# Substitutions in a minibinder against Imm1

The target is the immunity protein Imm1 from a Brevibacterium species.

Target sequence: MSPEHVSRMNELLAESDLVLEACAELDRGFEIAYELEGGPDGTVYWVLEFSPDAGAMFSLAPPNAADLTFFGNWAETIRSSKAVRDGDGEEPVFEMHGDSTVLTRTEDAFRAAQSAATVPVEFPDTEGFYPL

Starting binder sequence: MSPAEEYREMMEAIYERLLKRLIRRFFRRRRRRRGEGLSEEEVARELRIIALALRMILWFLMNFIGSEEEYEEYERRRRRQ

The predicted pose of the binder on its target:
């Protein structure tokens, strides 16, 4: 995931009133991290933060104190994602550590974020995911 | 229909297919353990957590596969072995 991609996602999140409104209902900030080992430059981190005051944001920096962390392997994740899109793969193997009830507590904020940042700015050309 | 709508429909279909697999696996594991002590409410909460985790993982994965360049570099490294 490139810094340009993260910046674009964060622009979409920041522009969404739905995200801001859903986050405002939270009683505190939440941090959910994704940790992928064996990436091109070592361990890859994707951090999703929800803040009552600031909405939702992605970060590529290691988390400070994640409430919930998903662990996986970079290469397996890429390969599994492409296989899943072809219709017959299994999901990547992930371990989930921490307080999984955070997912239910942040559901509205996450659903809003998914709606805002799933608009295909970076995905309209799926042919780019599969070398010929 | 727009490319954005087609993409969203594809993502929902993938989510539903994988969720069915995870739900079947959850009940298979529970049957092997003879349903130790979980109430109907606890089962519903666990399934909701599984569903939310899968949706977040898929959303994250779809944003993760952002550029052909990253995938091509990964494949080149593998082929050198």

Every structure and every effect on binding described here was computed, not measured.

## Variant 1: R48E+A53G+E68R

R48E+A53G+E68R was predicted to make a poorer binder than the template, the best design so far (here the starting sequence). Binder R48 had formed a salt bridge with target E107, A53 had rested on target F70, and E68 had no stable contact. The variant could not be placed reliably. Charge repulsion from target E107 and a glycine-loosened helix were both plausible causes.

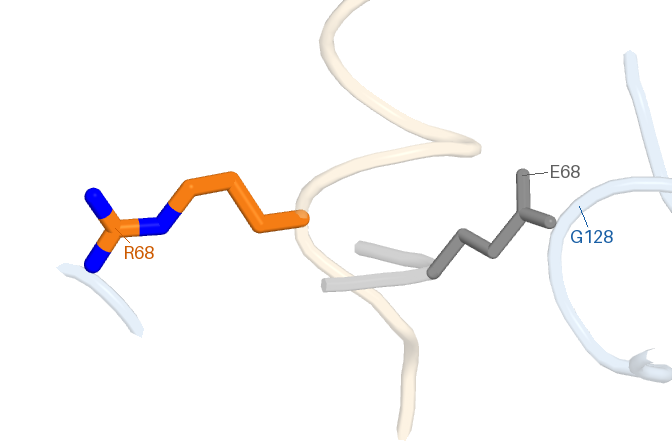
E68R near target G128, with the variant overlaid on the earlier pose and the old side chain gray, the new one orange and the target blue. Each close-up shows one of several predicted models, with close polar atoms joined by dashes; a bond that most other predictions lack is treated as absent in the text.

## Variant 2: A53E+R55M+F60A

The A53E+R55M+F60A variant was dropped, with weaker predicted binding. Its pose was uncertain, leaving only the old contacts as a guide. Binder F60 had nestled against target Y34, W46 and F58, an aromatic patch that alanine could hardly fill. A53E put a charge where the binder had met target F70, while R55M removed one beside target R111.

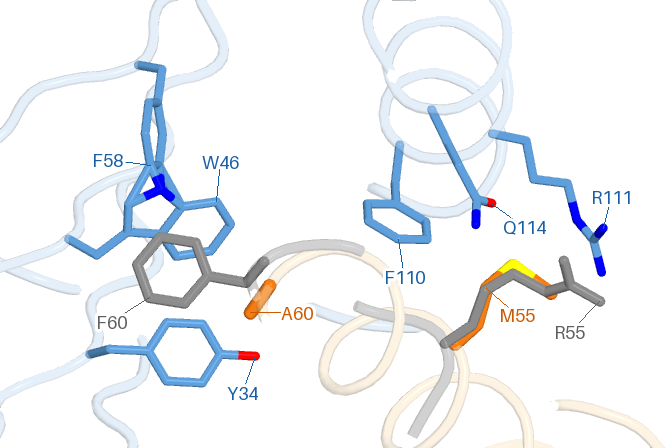
R55M and F60A with target Y34, W46, F58, F110, R111 and Q114.

## Variant 3: I49Y+F64Y

With I49Y+F64Y, modelled association was disfavored relative to the template. Binder I49 had touched target S100, and F64, in the loop after helix 2, had contacted target M1, W46, W74 and I78. Both side chains grew, but without a dependable pose neither could be blamed.

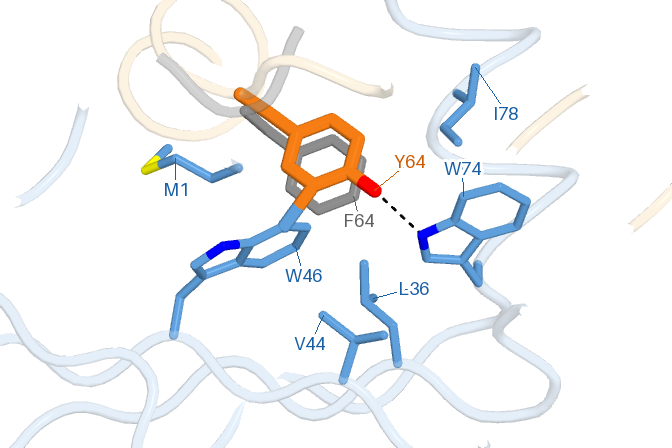
F64Y with target M1, L36, V44, W46, W74 and I78.

## Variant 4: M10V+I65G

Introducing M10V+I65G left predicted binding about the same, and the template stayed. Binder M10 had only grazed target R85, and valine made no lasting contact. Glycine gave up the packing of binder I65 against target S81 and K82. As the pose shifted, binder F64 exchanged target I78 for F58, which may have compensated.

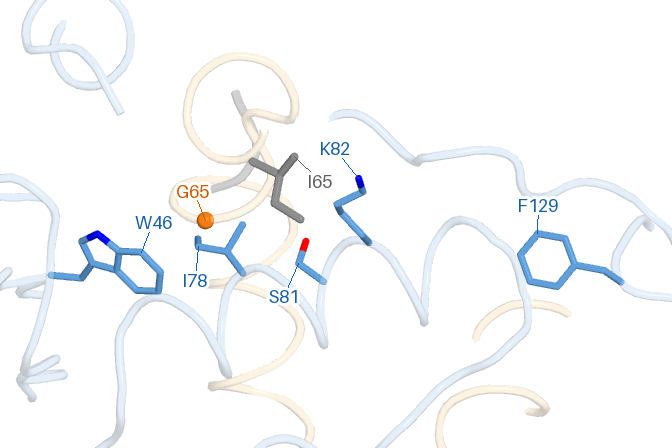
I65G with target W46, I78, S81, K82 and F129.

## Variant 5: Y7N+R55I

Against the template, Y7N+R55I gave a poorer binder in the prediction. Binder Y7, on helix 1, had covered target T118 and P120, and R55, on helix 2, had lain along target F110, R111 and Q114. The shorter replacements may have lacked that reach, although no trustworthy pose emerged to show it.

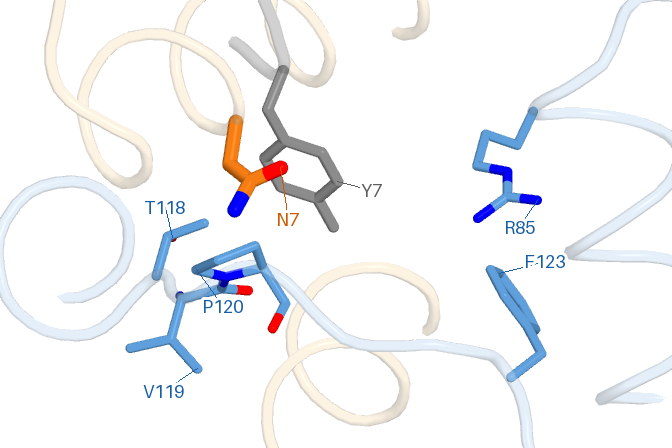
Y7N with target R85, T118, V119, P120 and F123.

## Variant 6: L22T+L52Y+I57V

L22T+L52Y+I57V was discarded, as it was expected to bind far worse. Binder L52 had fitted against target L103, T104 and E107, I57 against target F70 and F94, and L22 against target E91. Tyrosine may have crowded one site while valine underfilled another, but the variant's placement remained unresolved.

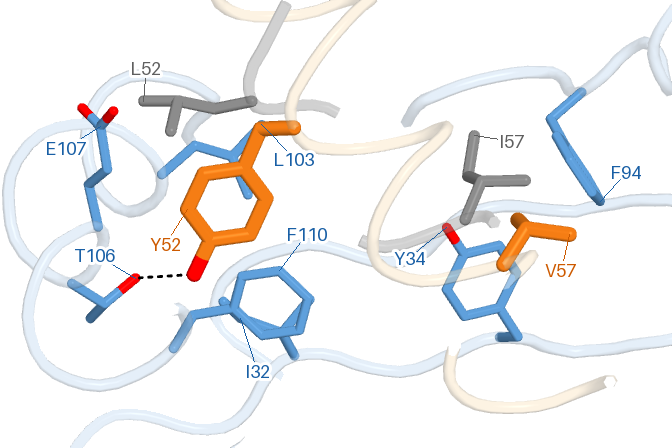
L52Y and I57V with target I32, Y34, F94, L103, T106, E107 and F110.

## Variant 7: A13G+F64Y+I65G

For the binder carrying A13G+F64Y+I65G, computed association was on par with the template, which was retained. Binder Y64 stayed against target M1, W46 and I78 and hydrogen-bonded to W74. Neither glycine made a steady contact. Tyrosine could thus be accommodated at 64, casting suspicion on I49Y in variant 3, though the missing I65 side chain might have made room here.

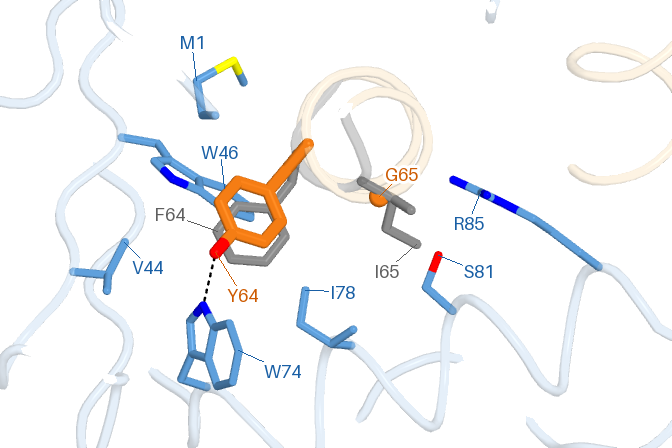
F64Y and I65G with target M1, V44, W46, W74, I78, S81 and R85.

## Variant 8: I14L+W59L+S67M

Introducing I14L+W59L+S67M lowered predicted binding. Binder W59 had occupied a broad site lined by target M9, L48, F58, F110, A113, Q114 and A117, and had hydrogen-bonded to T118. Leucine offers less surface and no side-chain donor, making it the likeliest cause. Binder I14 had touched target V84 and binder S67 nothing consistently, but the uncertain pose left their share unknown.

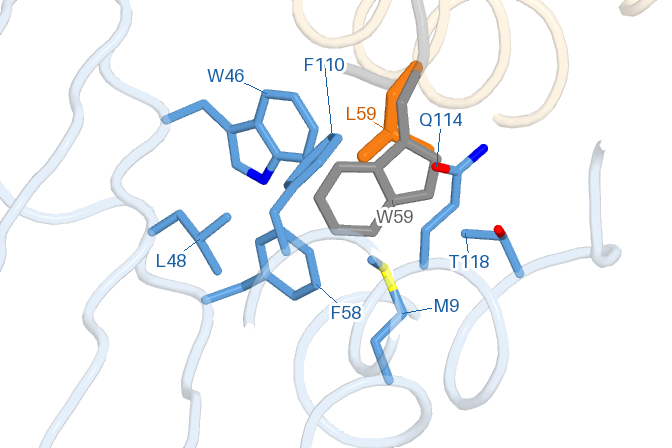
W59L with target M9, W46, L48, F58, F110, Q114 and T118.

## Variant 9: M62F+I65L+Y71M

M62F+I65L+Y71M was predicted to leave the binder about as good as the template, so it was not adopted. Binder F62 kept target R85 and added F123, L65 moved to target I78 and P124, and M71 lost a faint touch on target P131. Elsewhere, gains such as binder W59 meeting target W46 may have been offset by losses such as binder F60 leaving target F58.

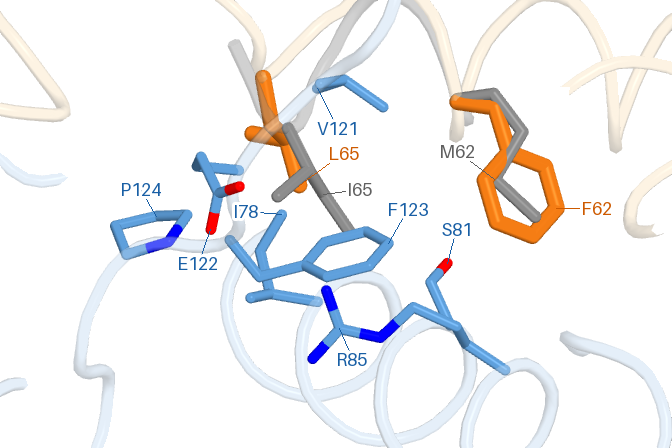
I65L and M62F with target I78, S81, R85, V121, E122, F123 and P124.

## Variant 10: L54Q+M56H+G66L

The L54Q+M56H+G66L variant was a keeper, predicted to bind better, and became the template. Binder H56 preserved methionine's packing against target F70, L103 and F110, lost I32, and gained a hydrogen bond to Y34 involving the backbone. Binder L66 reached target I78, whereas glycine had only brushed E122. Position 54 stayed off the interface. A ring at 56 and a hydrophobic loop residue plausibly suited these surfaces, but the pose also shifted, so no single substitution could be credited.

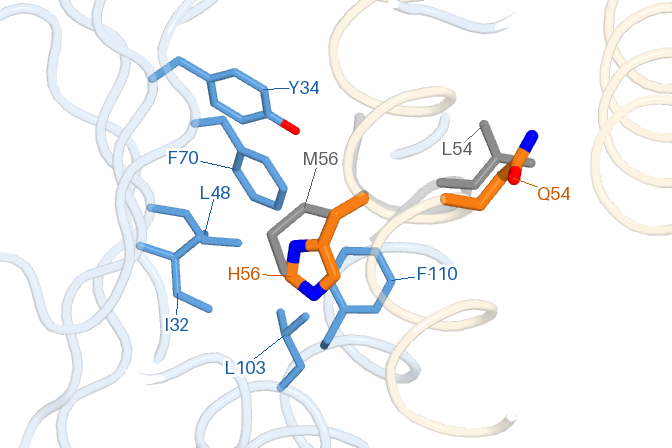
M56H and L54Q with target I32, Y34, L48, F70, L103 and F110.

## Variant 11: N63Q+F64S+I65G

With N63Q+F64S+I65G, predicted association matched the new template, which stayed in place. Binder Q63 retained the hydrogen bond to target H5 and added one to the V119 backbone. Binder S64 traded phenylalanine's packing for hydrogen bonds with target M1 and S81, while G65 lost its hold on target S2 and H5. Polar contacts apparently could stand in for hydrophobic ones around this loop.

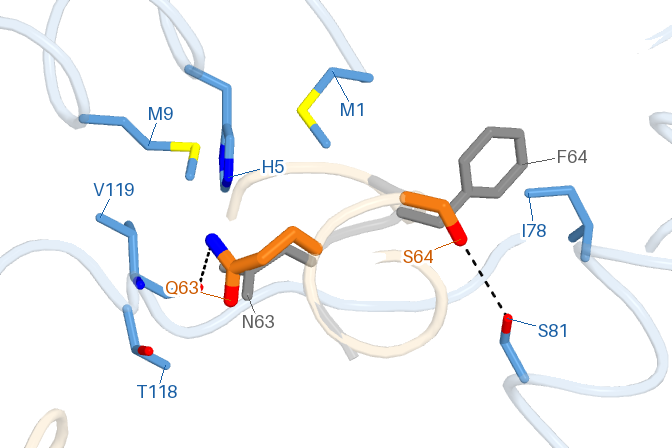
N63Q and F64S with target M1, H5, M9, I78, S81, T118 and V119.

## Variant 12: I57F+F60L

Introducing I57F+F60L weakened modelled binding, and both were dropped. Binder F57 spread onto target T77 but lost the backbone hydrogen bond to Y34. Binder L60 kept target Y34 and W46 and gained F58, yet let go of M1, L36, T77 and F94. The pose shifted, and binder N63 lost its bond to target H5. Moving the ring from 60 to 57 seemed to fit the aromatic patch less well.

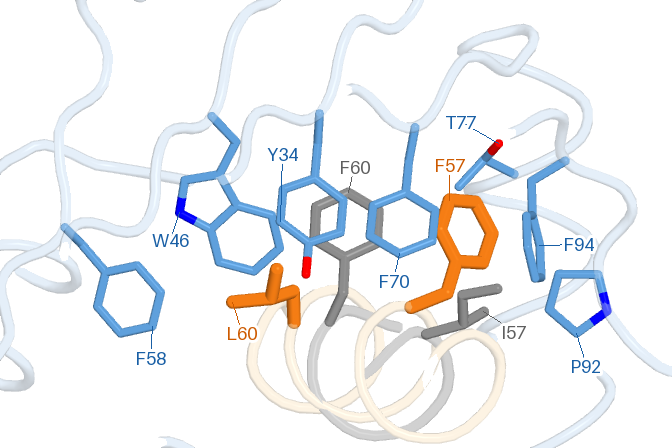
I57F and F60L with target Y34, W46, F58, F70, T77, P92 and F94.

## Variant 13: L22K+M62E+E68P

Against the template, L22K+M62E+E68P was predicted to give a better binder, and all three were carried forward. Binder K22 formed a salt bridge with target E91, which leucine had scarcely reached, although binder R25 lost its own bridge to E91. Binder E62 only skimmed target F129, and P68 had no steady contact. Lysine suited its acidic neighbor and proline may have steadied the start of helix 3, but neither was tested alone.

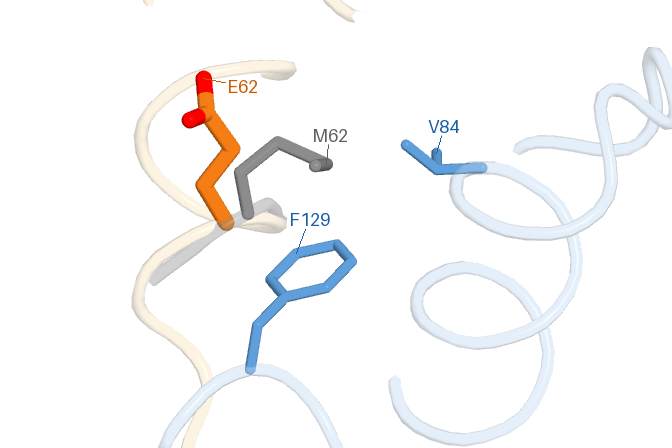
M62E with target V84 and F129.

## Variant 14: L18S+R80L

L18S+R80L was kept as the next template, with stronger predicted binding. Binder position 18 only grazed target E91 before and after, and position 80 stayed out of contact, so direct interactions did not explain the gain. Binder M10 and I14 newly met target G87, and binder M11 met target V84, suggesting that helix 1 had settled closer.

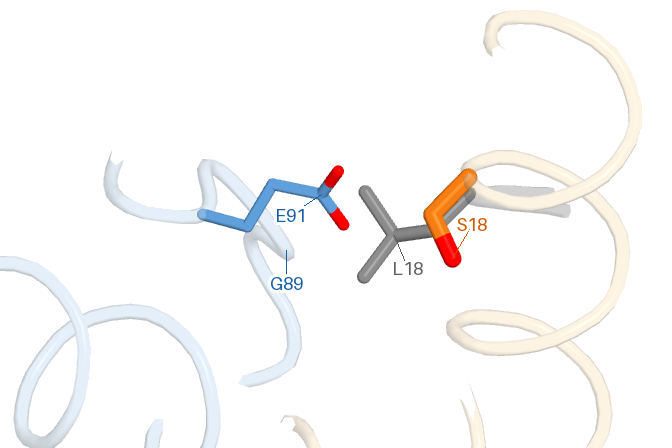
L18S with target G89 and E91.

## Variant 15: M10G+E70F+Y74I

For M10G+E70F+Y74I, computed association was less favorable than for the template, which was kept. Binder G10 lost target G87. Binder F70 reached target I78 and S81 but could not make glutamate's hydrogen bond to the target M1 backbone. Binder I74 hardly met target I78, whereas tyrosine had covered W74, A75 and I78. Helices 1 and 3 both appeared to lose grip.

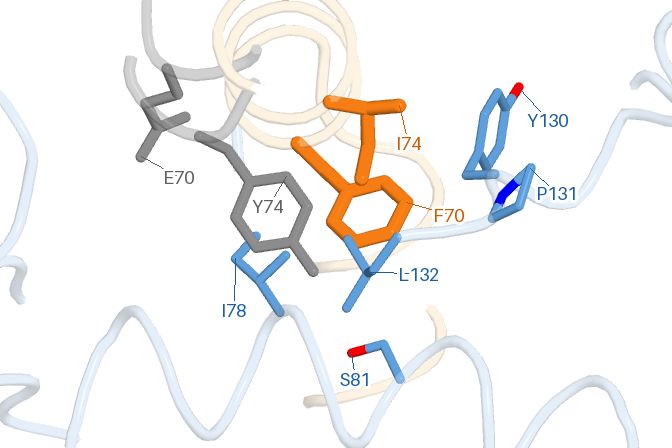
E70F and Y74I with target I78, S81, Y130, P131 and L132, the old binder overlaid on the new pose.

## Variant 16: R55E+F64P+Y74I

Introducing R55E+F64P+Y74I sharply lowered predicted binding, and it was rejected. Binder E55 gained a salt bridge with target R111, but P64 shed phenylalanine's packing and I74 lost steady contact. The pose shifted, and backbone hydrogen bonds to target S81 and R85 disappeared. Since serine had been tolerated at 64, proline's rigidity may have mattered more than the missing ring, compounded by the loss of binder Y74.

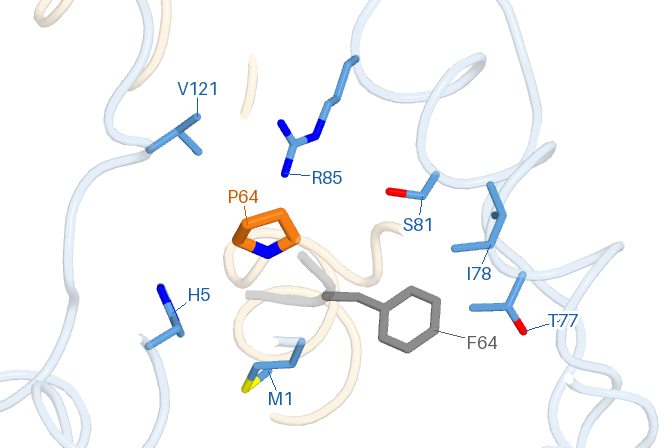
F64P with target M1, H5, T77, I78, S81, R85 and V121.

## The best design

Variant 14 was best overall, carrying L18S+L22K+L54Q+M56H+M62E+G66L+E68P+R80L. It was predicted to bind far better than the start, with a confidently modelled interface.

Final binder sequence: MSPAEEYREMMEAIYERSLKRKIRRFFRRRRRRRGEGLSEEEVARELRIIALAQRHILWFLENFILSPEEYEEYERRRRLQ

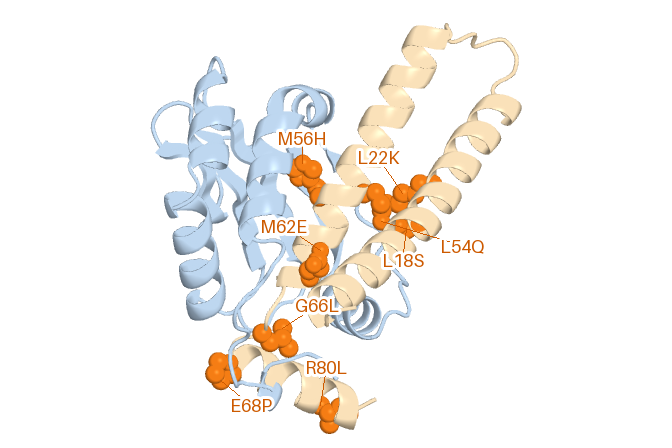
The final complex, with the target pale blue, the binder pale orange and the side chains that differ from the start as orange spheres.

## What Imm1 wants from a binder

The predictions favored a largely hydrophobic face on binder helix 2. It had large aromatics at W59, against target M9, F58 and F110, and at F60, against target Y34, W46 and F94. The binder's aliphatic I49, L52 and I57 and small A53 accompanied them, with H56 against target F70, L103 and F110.

Around that core, the favored designs paired binder K22 with target E91, laid M10, M11 and I14 along target V84 and G87, and set L66 against target I78. On helix 3, binder E70 bonded to the target M1 backbone and Y74 covered target W74. Binder positions 62 to 65 accepted varied chemistry.

The models argued against shrinking binder W59, F60 or Y74, enlarging I49 or L52, changing I57, replacing R55, or putting proline at 64. Each was tested alongside other substitutions, so these cautions remain inferences.